# Nanobody recognition of a winged helix-turn-helix domain-containing protein

The target, a winged helix-turn-helix domain-containing protein, is represented by this sequence: MSTLKTKKTLSQCDQILQHLQSGKTINPRQAWNLFGCYRLGARIHDLRKQNFPIVTKIIYKNGGNFAEYSLRIG

The starting nanobody, numbered sequentially rather than by an antibody scheme: QLQLVESGGGLVQAGGSLRLSCTASGFTFLMGWFRQGPGKEREFVASISTISGNTNYADSVKGRFTISRDNAKNTLYLQMNSLKSEDTAVYYCAASKFYSLRYYYKESSYDYWGKGTRVTVSS

In silico complex, binder last:
Amino acid sequence: MSTLKTKKTLSQCDQILQHLQSGKTINPRQAWNLFGCYRLGARIHDLRKQNFPIVTKIIYKNGGNFAEYSLRIG
Amino acid sequence: QLQLVESGGGLVQAGGSLRLSCTASGFTFLMGWFRQGPGKEREFVASISTISGNTNYADSVKGRFTISRDNAKNTLYLQMNSLKSEDTAVYYCAASKFYSLRYYYKESSYDYWGKGTRVTVSS
């Protein structure tokens, strides 16, 4: 089963977008580990400029916080 | 599993208009129209992202064709205006479970295809 049409030619924006389309969320650590993406916030900004309805949730944990992103489908 | 059913094709005079419809049996992130003229390869016409609403058009149809979608009816439309003889083709509705920012124009990006509806433009 393939979740991607052509993995080697997909941009980081496309990789992240396809991840979100599968119903998964993404945070900065996951973006780096899965796609080598250092700048998840920038990629999310790019996707929002393309009118994708991305939701940000701030996760508070162990005295710190990080962003978690998802795609609003409904 | 996903079924796409086109309708609205027919015979129309040059300069006329025609509206194609395609009803999908389920959710997809990308829908599009392709066409195949006599003796030609199937070519991209237009696409729409079902979640973002972004549209893209082949240069040959920009300004004359409008792709749209009725979310409530799960129906894709192609409004074709100022029709020319070179628009004569079988028009296919296509869909994918995934939207790609770069590859919306490629046939390989689409997993589901309708049987097509014939459009003939007479002079």
């Amino acid at each position: 089963m393939s979740t991607l049409k052509t993995k080697k030619t997909l941009s980081q924006c496309d990789q992240i977008l396809q991840h979100l389309q599968s119903g998964k969320t993404i945070n900065p650590r996951q973006a780096w580990n899965l796609f080598g993406c250092y700048r998840l916030g920038a990629r999310i900004h790019d996707l929002r400029k393309q009118n994708f309805p991305i939701v940000t949730k701030i996760i508070y944990k162990n005295g710190g916080n990080f962003a978690e992103y998802s795609l609003r489908i409904g | 599993q996903l079924q796409l059913v086109e309708s609205g094709g027919g015979l129309v005079q040059a300069g006329g208009s025609l509206r194609l419809s395609c009803t999908a049996s389920g959710f997809t992130f990308l829908m599009g129209w392709f066409r195949q003229g006599p003796g030609k390869e199937r070519e991209f016409v237009a696409s729409i992202s079902t979640i973002s609403g972004n549209t893209n058009y082949a240069d040959s149809v920009k300004g004359r064709f409008t792709i749209s979608r009725d979310n409530a009816k799960n129906t894709l439309y192609l409004q074709m205006n100022s029709l020319k003889s070179e628009d004569t083709a079988v028009y296919y509705c296509a869909a994918s479970k995934f939207y790609s920012l770069r590859y919306y124009y490629k046939e390989s990006s689409y997993d589901y295809w309708g049987k097509g509806t014939r459009v003939t433009v007479s002079s």

All structures and outcomes here are computed predictions, and none has been tested in the laboratory.

## The binder loop facing target Asp14 and Gln21

The first design, Phe98Asn, is a poorer predicted binder than its parent, the starting nanobody. Binder Phe98 rests against target Gln18 and Gln21, whereas the model cannot place the asparagine variant reliably. An aromatic ring offers a broad surface for glutamine side chains to lie against, which a small polar amide probably cannot replace. Phe98 stays.

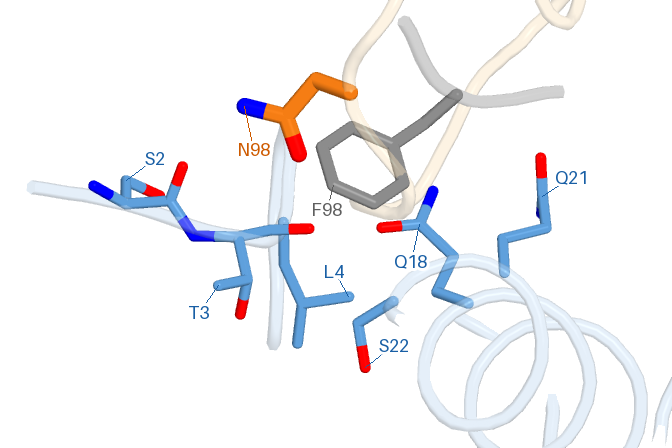
Phe98Asn is laid onto the parent's pose near target Gln18, Gln21 and Ser22, with the old side chain gray, the new one orange and target residues blue. Throughout, dashed lines are the polar contacts of just the one model drawn; the text goes by what most predictions agree on, which may be fewer bonds.

Arg102Ser is predicted to boost binding greatly. The arginine only grazes target Ser11 and Asp14, despite a charge that could complement the aspartate. Serine hydrogen-bonds to Asp14 through both its backbone and its hydroxyl, and binder Phe98 gains a contact with target Ser22. The short side chain seems to let the loop settle around the carboxylate. This design becomes the parent.

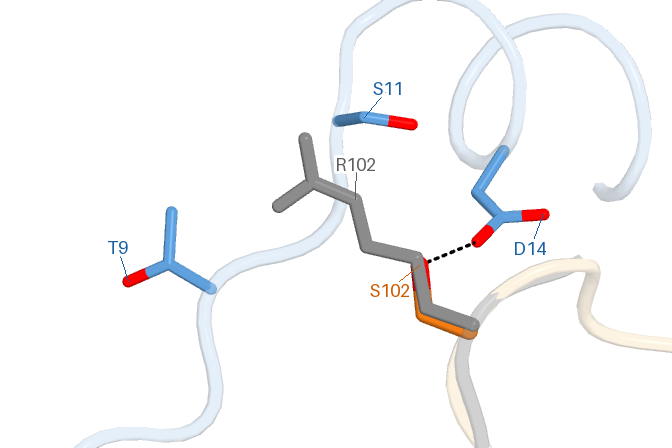
Arg102Ser is shown beside target Thr9, Ser11 and Asp14.

## Packing against the target's helices and loops

With Ile51Phe, predicted binding is much weaker. Binder Ile51 fits against a hydrophobic patch formed by target Phe52, Pro53 and Leu71, and the mutant has no dependable docked arrangement. Since phenylalanine is also hydrophobic, the likely problem is the size and shape of its rigid ring. The parent keeps isoleucine.

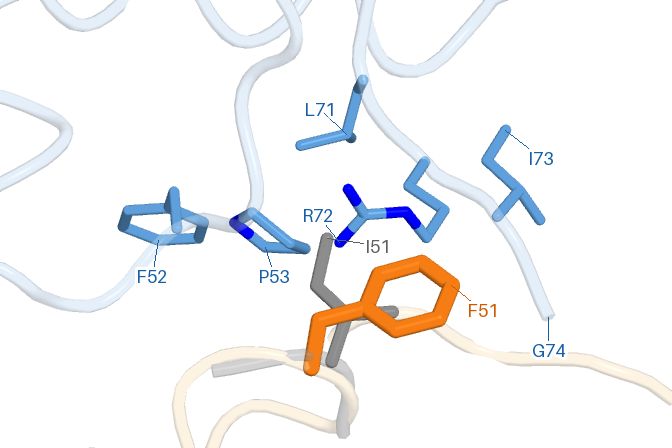
Ile51Phe appears among target residues including Phe52, Pro53, Leu71 and Ile73.

The predicted effect of Phe98Thr is strongly negative. The parent's ring now lies across target Gln18, Gln21 and Ser22, but with threonine no convincing complex emerges. A short, branched side chain presumably cannot span this stretch of helix, and the mutation is dropped.

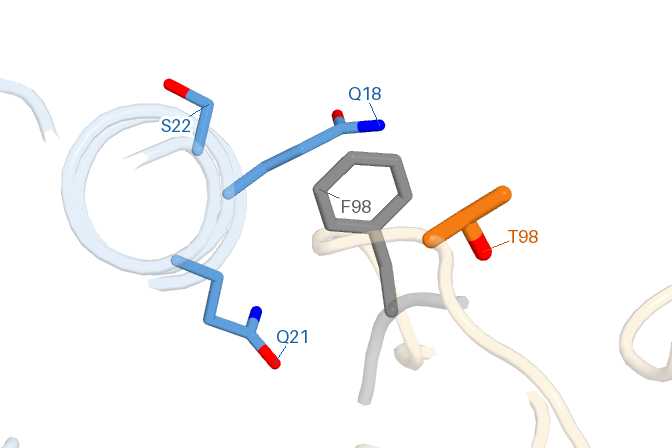
Phe98Thr is overlaid on the parent's pose next to target Gln18, Gln21 and Ser22.

Phe98Leu makes a poorer predicted binder than the parent. Leucine keeps the contacts with target Gln18 and Gln21 but loses Ser22. Its penalty is smaller than threonine's, suggesting that hydrophobic bulk does part of the job while a flat ring does it better. Phenylalanine is retained.

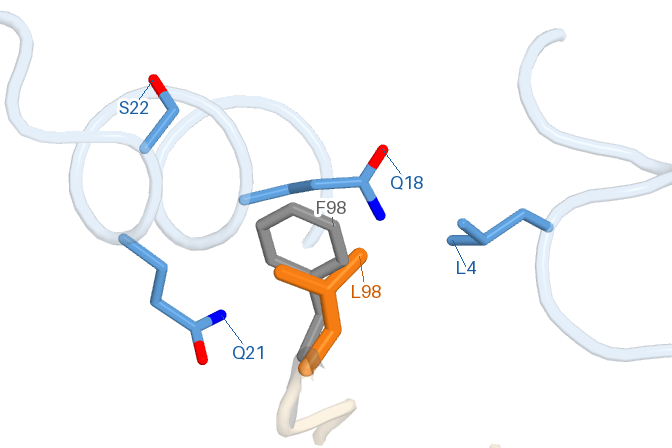
Phe98Leu is drawn with target Leu4, Gln18, Gln21 and Ser22.

Leu101Tyr is predicted to diminish binding sharply. Binder Leu101 touches target Asp14 and Gln50, and its backbone hydrogen-bonds to Asp14. The tyrosine variant cannot be positioned with confidence. Its longer, polar-tipped ring may not fit between the target helices without displacing that backbone bond, and leucine stays.

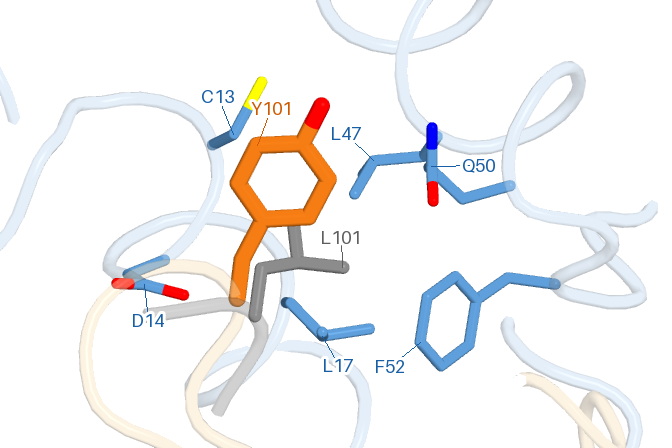
Leu101Tyr is shown with target Cys13, Asp14, Leu17, Leu47, Gln50 and Phe52.

## The margins near target Lys8 and Phe52

Ser109Gly yields a better predicted binder. Serine and glycine alike merely brush target Lys8, so the contacts do not explain the gain. Glycine permits backbone angles that other residues disfavor, which could help the long binding loop adopt a suitable shape. The mutation joins Arg102Ser in the new parent.

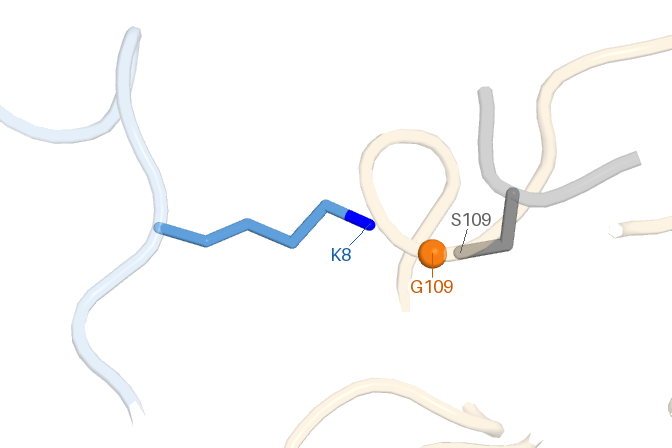
Ser109Gly is shown near target Lys8.

Ser49Ala leaves predicted binding about the same. Binder Ser49 has only a glancing contact with target Phe52, and alanine has no persistent contact with the target. Binder Ile51 also loses its packing against target Phe52 and Leu71, without an evident cost. The hydroxyl appears dispensable, but removing it brings no advantage, and the parent is unchanged.

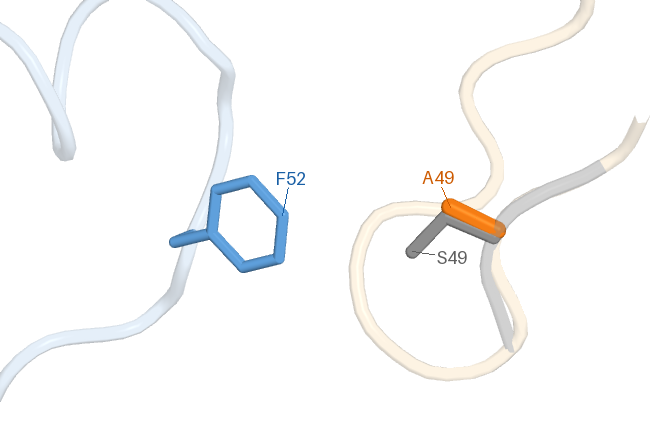
Ser49Ala appears beside target Phe52.

## The target surface from Lys8 to Gln21

For Ser100Lys, the predicted effect is strongly negative. Binder Ser100 hydrogen-bonds to target Asp14, while the lysine variant has no reliable binding geometry. A positive charge beside an aspartate looks attractive, but lysine probably extends too far to use a partner already within reach of serine. Ser100 is kept.

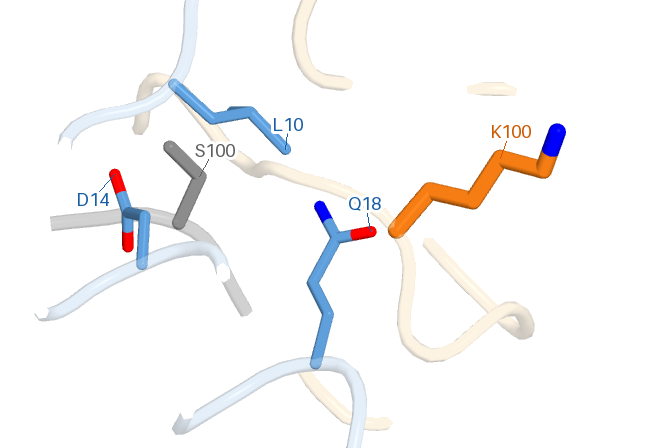
Ser100Lys is laid onto the parent's pose by target Leu10, Asp14 and Gln18.

Predicted binding is weaker with Tyr103Asn. The tyrosine lies along target Lys8, Thr9 and Leu10 and hydrogen-bonds to the backbone of Thr9. Asparagine maintains none of this, and binder Leu101 loses contact with target Gln50. Although an amide can form hydrogen bonds, it apparently lacks the reach and surface needed for this target loop. The mutation is not carried forward.

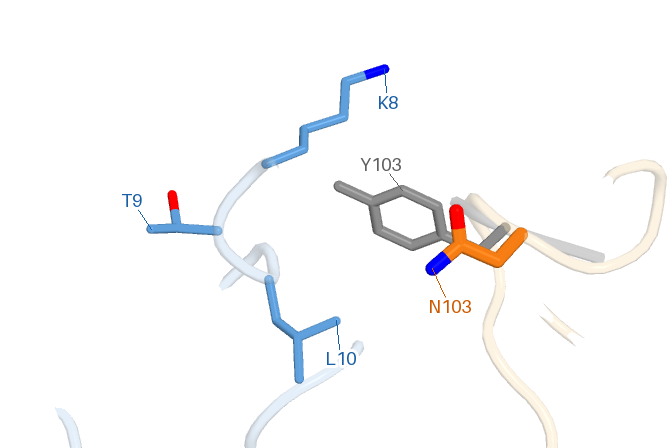
Tyr103Asn is drawn alongside target Lys8, Thr9 and Leu10.

Tyr99His is a much poorer predicted binder and is set aside. Binder Tyr99 sits against target Phe52 while its backbone hydrogen-bonds to target Gln21. With histidine, the modelled complex is too uncertain to interpret. The backbone bond could in principle survive, so the smaller, more polar ring may be at fault as a partner for Phe52.

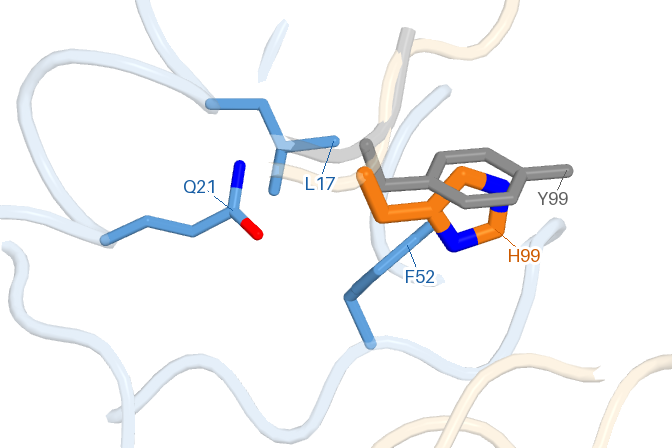
Tyr99His is shown with target Leu17, Gln21 and Phe52.

## The patch of target Gln21, Leu71 and Ile73

Phe29Leu is predicted to diminish binding greatly. Binder Phe29 spans target Gln21, Leu71 and Ile73, whereas leucine misses Leu71. Other contacts shift too: binder Ile51 meets target Gln21, the Tyr99 backbone bonds to target Gln18, and Leu101 trades target Gln50 for Cys13. These new contacts do not compensate, perhaps because the ring helps seat the whole nanobody. Phe29 remains.

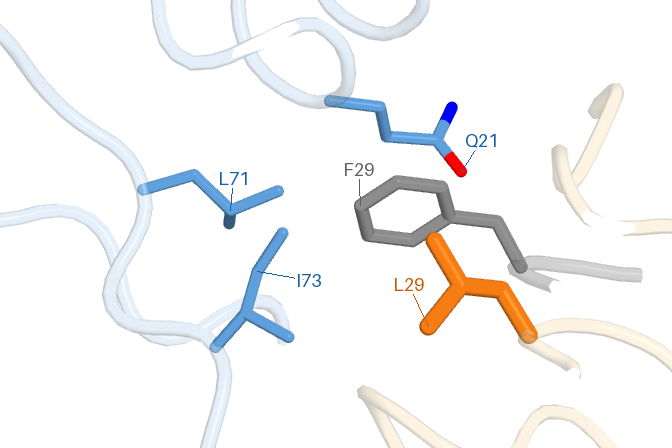
Phe29Leu appears against target Gln21, Leu71 and Ile73.

The predicted effect of Phe29Tyr is roughly neutral. Tyrosine preserves the packing with target Gln21, Leu71 and Ile73 and adds a hydrogen bond to the Gln21 backbone. That bond may only repay the cost of taking the hydroxyl out of water. Either ring appears to serve, and the parent keeps phenylalanine.

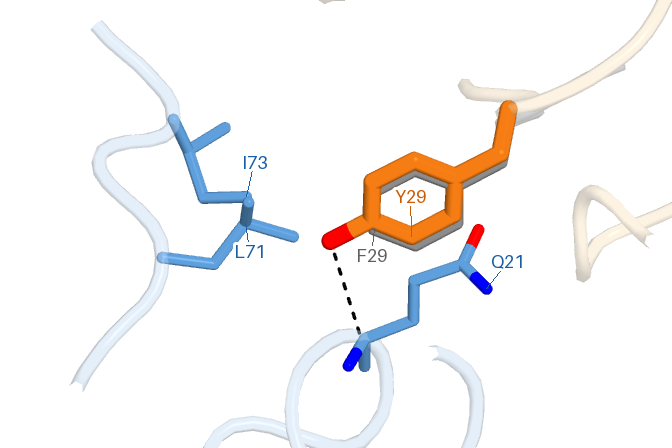
Phe29Tyr is drawn with target Gln21, Leu71 and Ile73.

## The binder serines at target Asp14

Ser100Arg makes predicted binding much weaker. The serine's hydrogen bond to target Asp14 disappears, and arginine instead touches target Leu10, bonds to Gln18 and brings its charge near the similarly positive Lys8. Binder Phe98 also loses target Ser22. Repulsion may contribute, but the simplest reading of both lysine and arginine is that long cationic side chains cannot reproduce serine's close fit. The mutation is dropped.

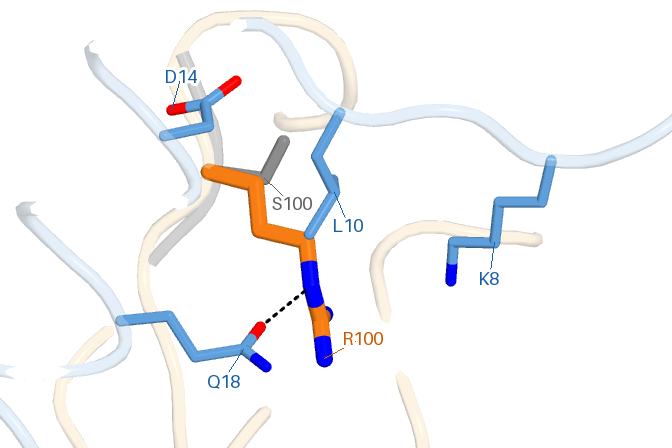
Ser100Arg is shown among target Lys8, Leu10, Asp14 and Gln18.

Ser102Asn gives a poorer predicted binder. The backbone bond to target Asp14 persists, but the side chain now bonds to target Ser11 instead, and binder Leu101 gains a contact with target Cys13. Like the original arginine, asparagine makes no side-chain bond to Asp14, which suggests that this particular partner matters. Serine is retained.

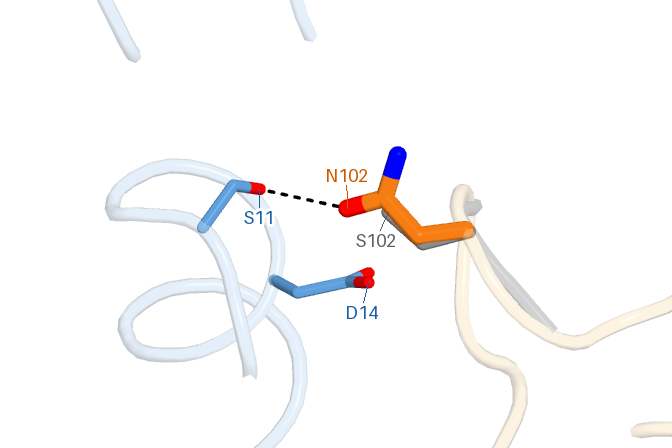
Ser102Asn appears next to target Ser11 and Asp14.

## The rings at target Gln21 and the base of the binder loop

With Phe29Val, the predicted effect is strongly negative. Valine scarcely reaches target Gln21 and gives up the ring's contacts with target Leu71 and Ile73. Meanwhile binder Phe98 picks up target Ser2, and binder Leu101 exchanges target Gln50 for Cys13 and Leu17. As with leucine, hydrophobicity without a broad ring seems insufficient, and the parent stands.

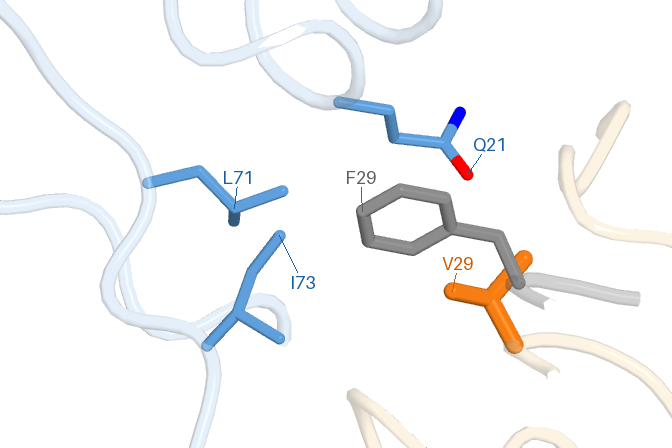
Phe29Val is shown facing target Gln21, Leu71 and Ile73.

Phe98Thr, now made in the parent that carries Ser109Gly, is again a much poorer predicted binder. Threonine only skims target Gln18 and Gln21, where phenylalanine covers both as well as Ser22. This supports the inference that the position needs reach and surface area, and Phe98 stays.

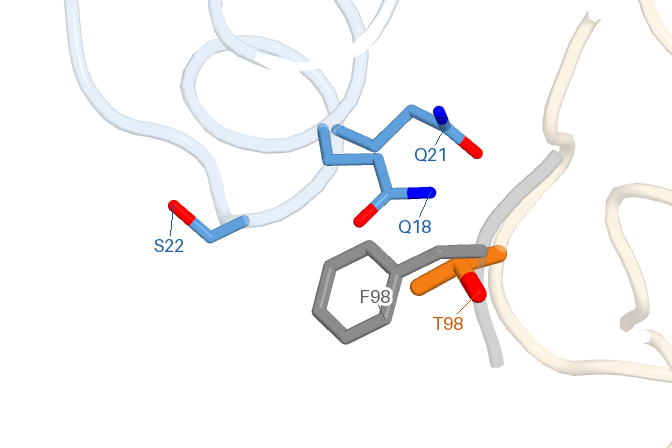
Phe98Thr is drawn beside target Gln18, Gln21 and Ser22.

Ser96Gly is predicted to boost binding and is carried forward. Neither residue has a lasting contact with the target. Elsewhere, binder Phe27 loses target Ile73 and binder Phe98 loses target Ser22, so the contacts offer no explanation for the improvement. An indirect effect on the conformation of the loop is plausible.

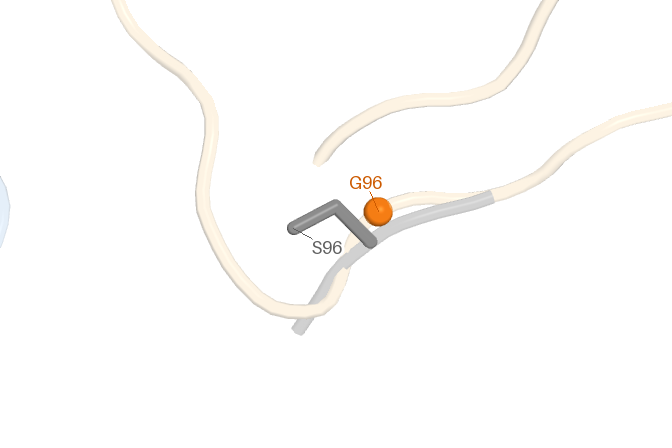
Ser96Gly is shown with no target residue close enough to be drawn.

## The whole interface

The best design is Ser96Gly + Arg102Ser + Ser109Gly, a far better predicted binder than the starting nanobody, with a confidently modelled interface.

Its sequence: QLQLVESGGGLVQAGGSLRLSCTASGFTFLMGWFRQGPGKEREFVASISTISGNTNYADSVKGRFTISRDNAKNTLYLQMNSLKSEDTAVYYCAAGKFYSLSYYYKESGYDYWGKGTRVTVSS

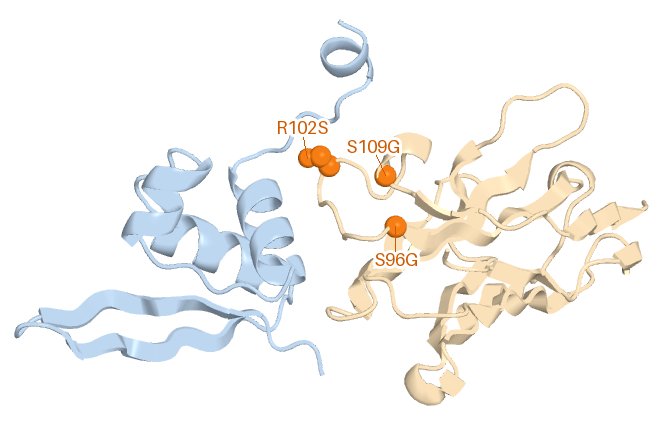
The final complex shows the target in pale blue and the binder in pale orange, with side chains that differ from the start as orange spheres.

The predictions favor a binder that surrounds target Asp14 with close hydrogen bonds, supplied by the hydroxyls of Ser100 and Ser102 and the backbone at positions 101 and 102. Around them, they favor aromatic side chains: Phe98 on target Gln18 and Gln21, Tyr99 on target Phe52, Tyr103 along target Lys8 to Leu10, and phenylalanine or tyrosine at position 29 against target Gln21 and Ile73.

Aliphatic side chains are preferred at binder Ile51, on the target's hydrophobic patch, and at Leu101, between its helices. Binder Ser52 and Asn54 add contacts with target residues 50 to 52, although no mutation tests them. Glycine is favored at binder positions 96 and 109, probably for indirect reasons.

For stronger predicted binding, the changes to avoid are smaller replacements for the aromatic residues, bulky rings at positions 51 and 101, and longer side chains at positions 100 and 102, even when their positive charge seems to suit the target's aspartate.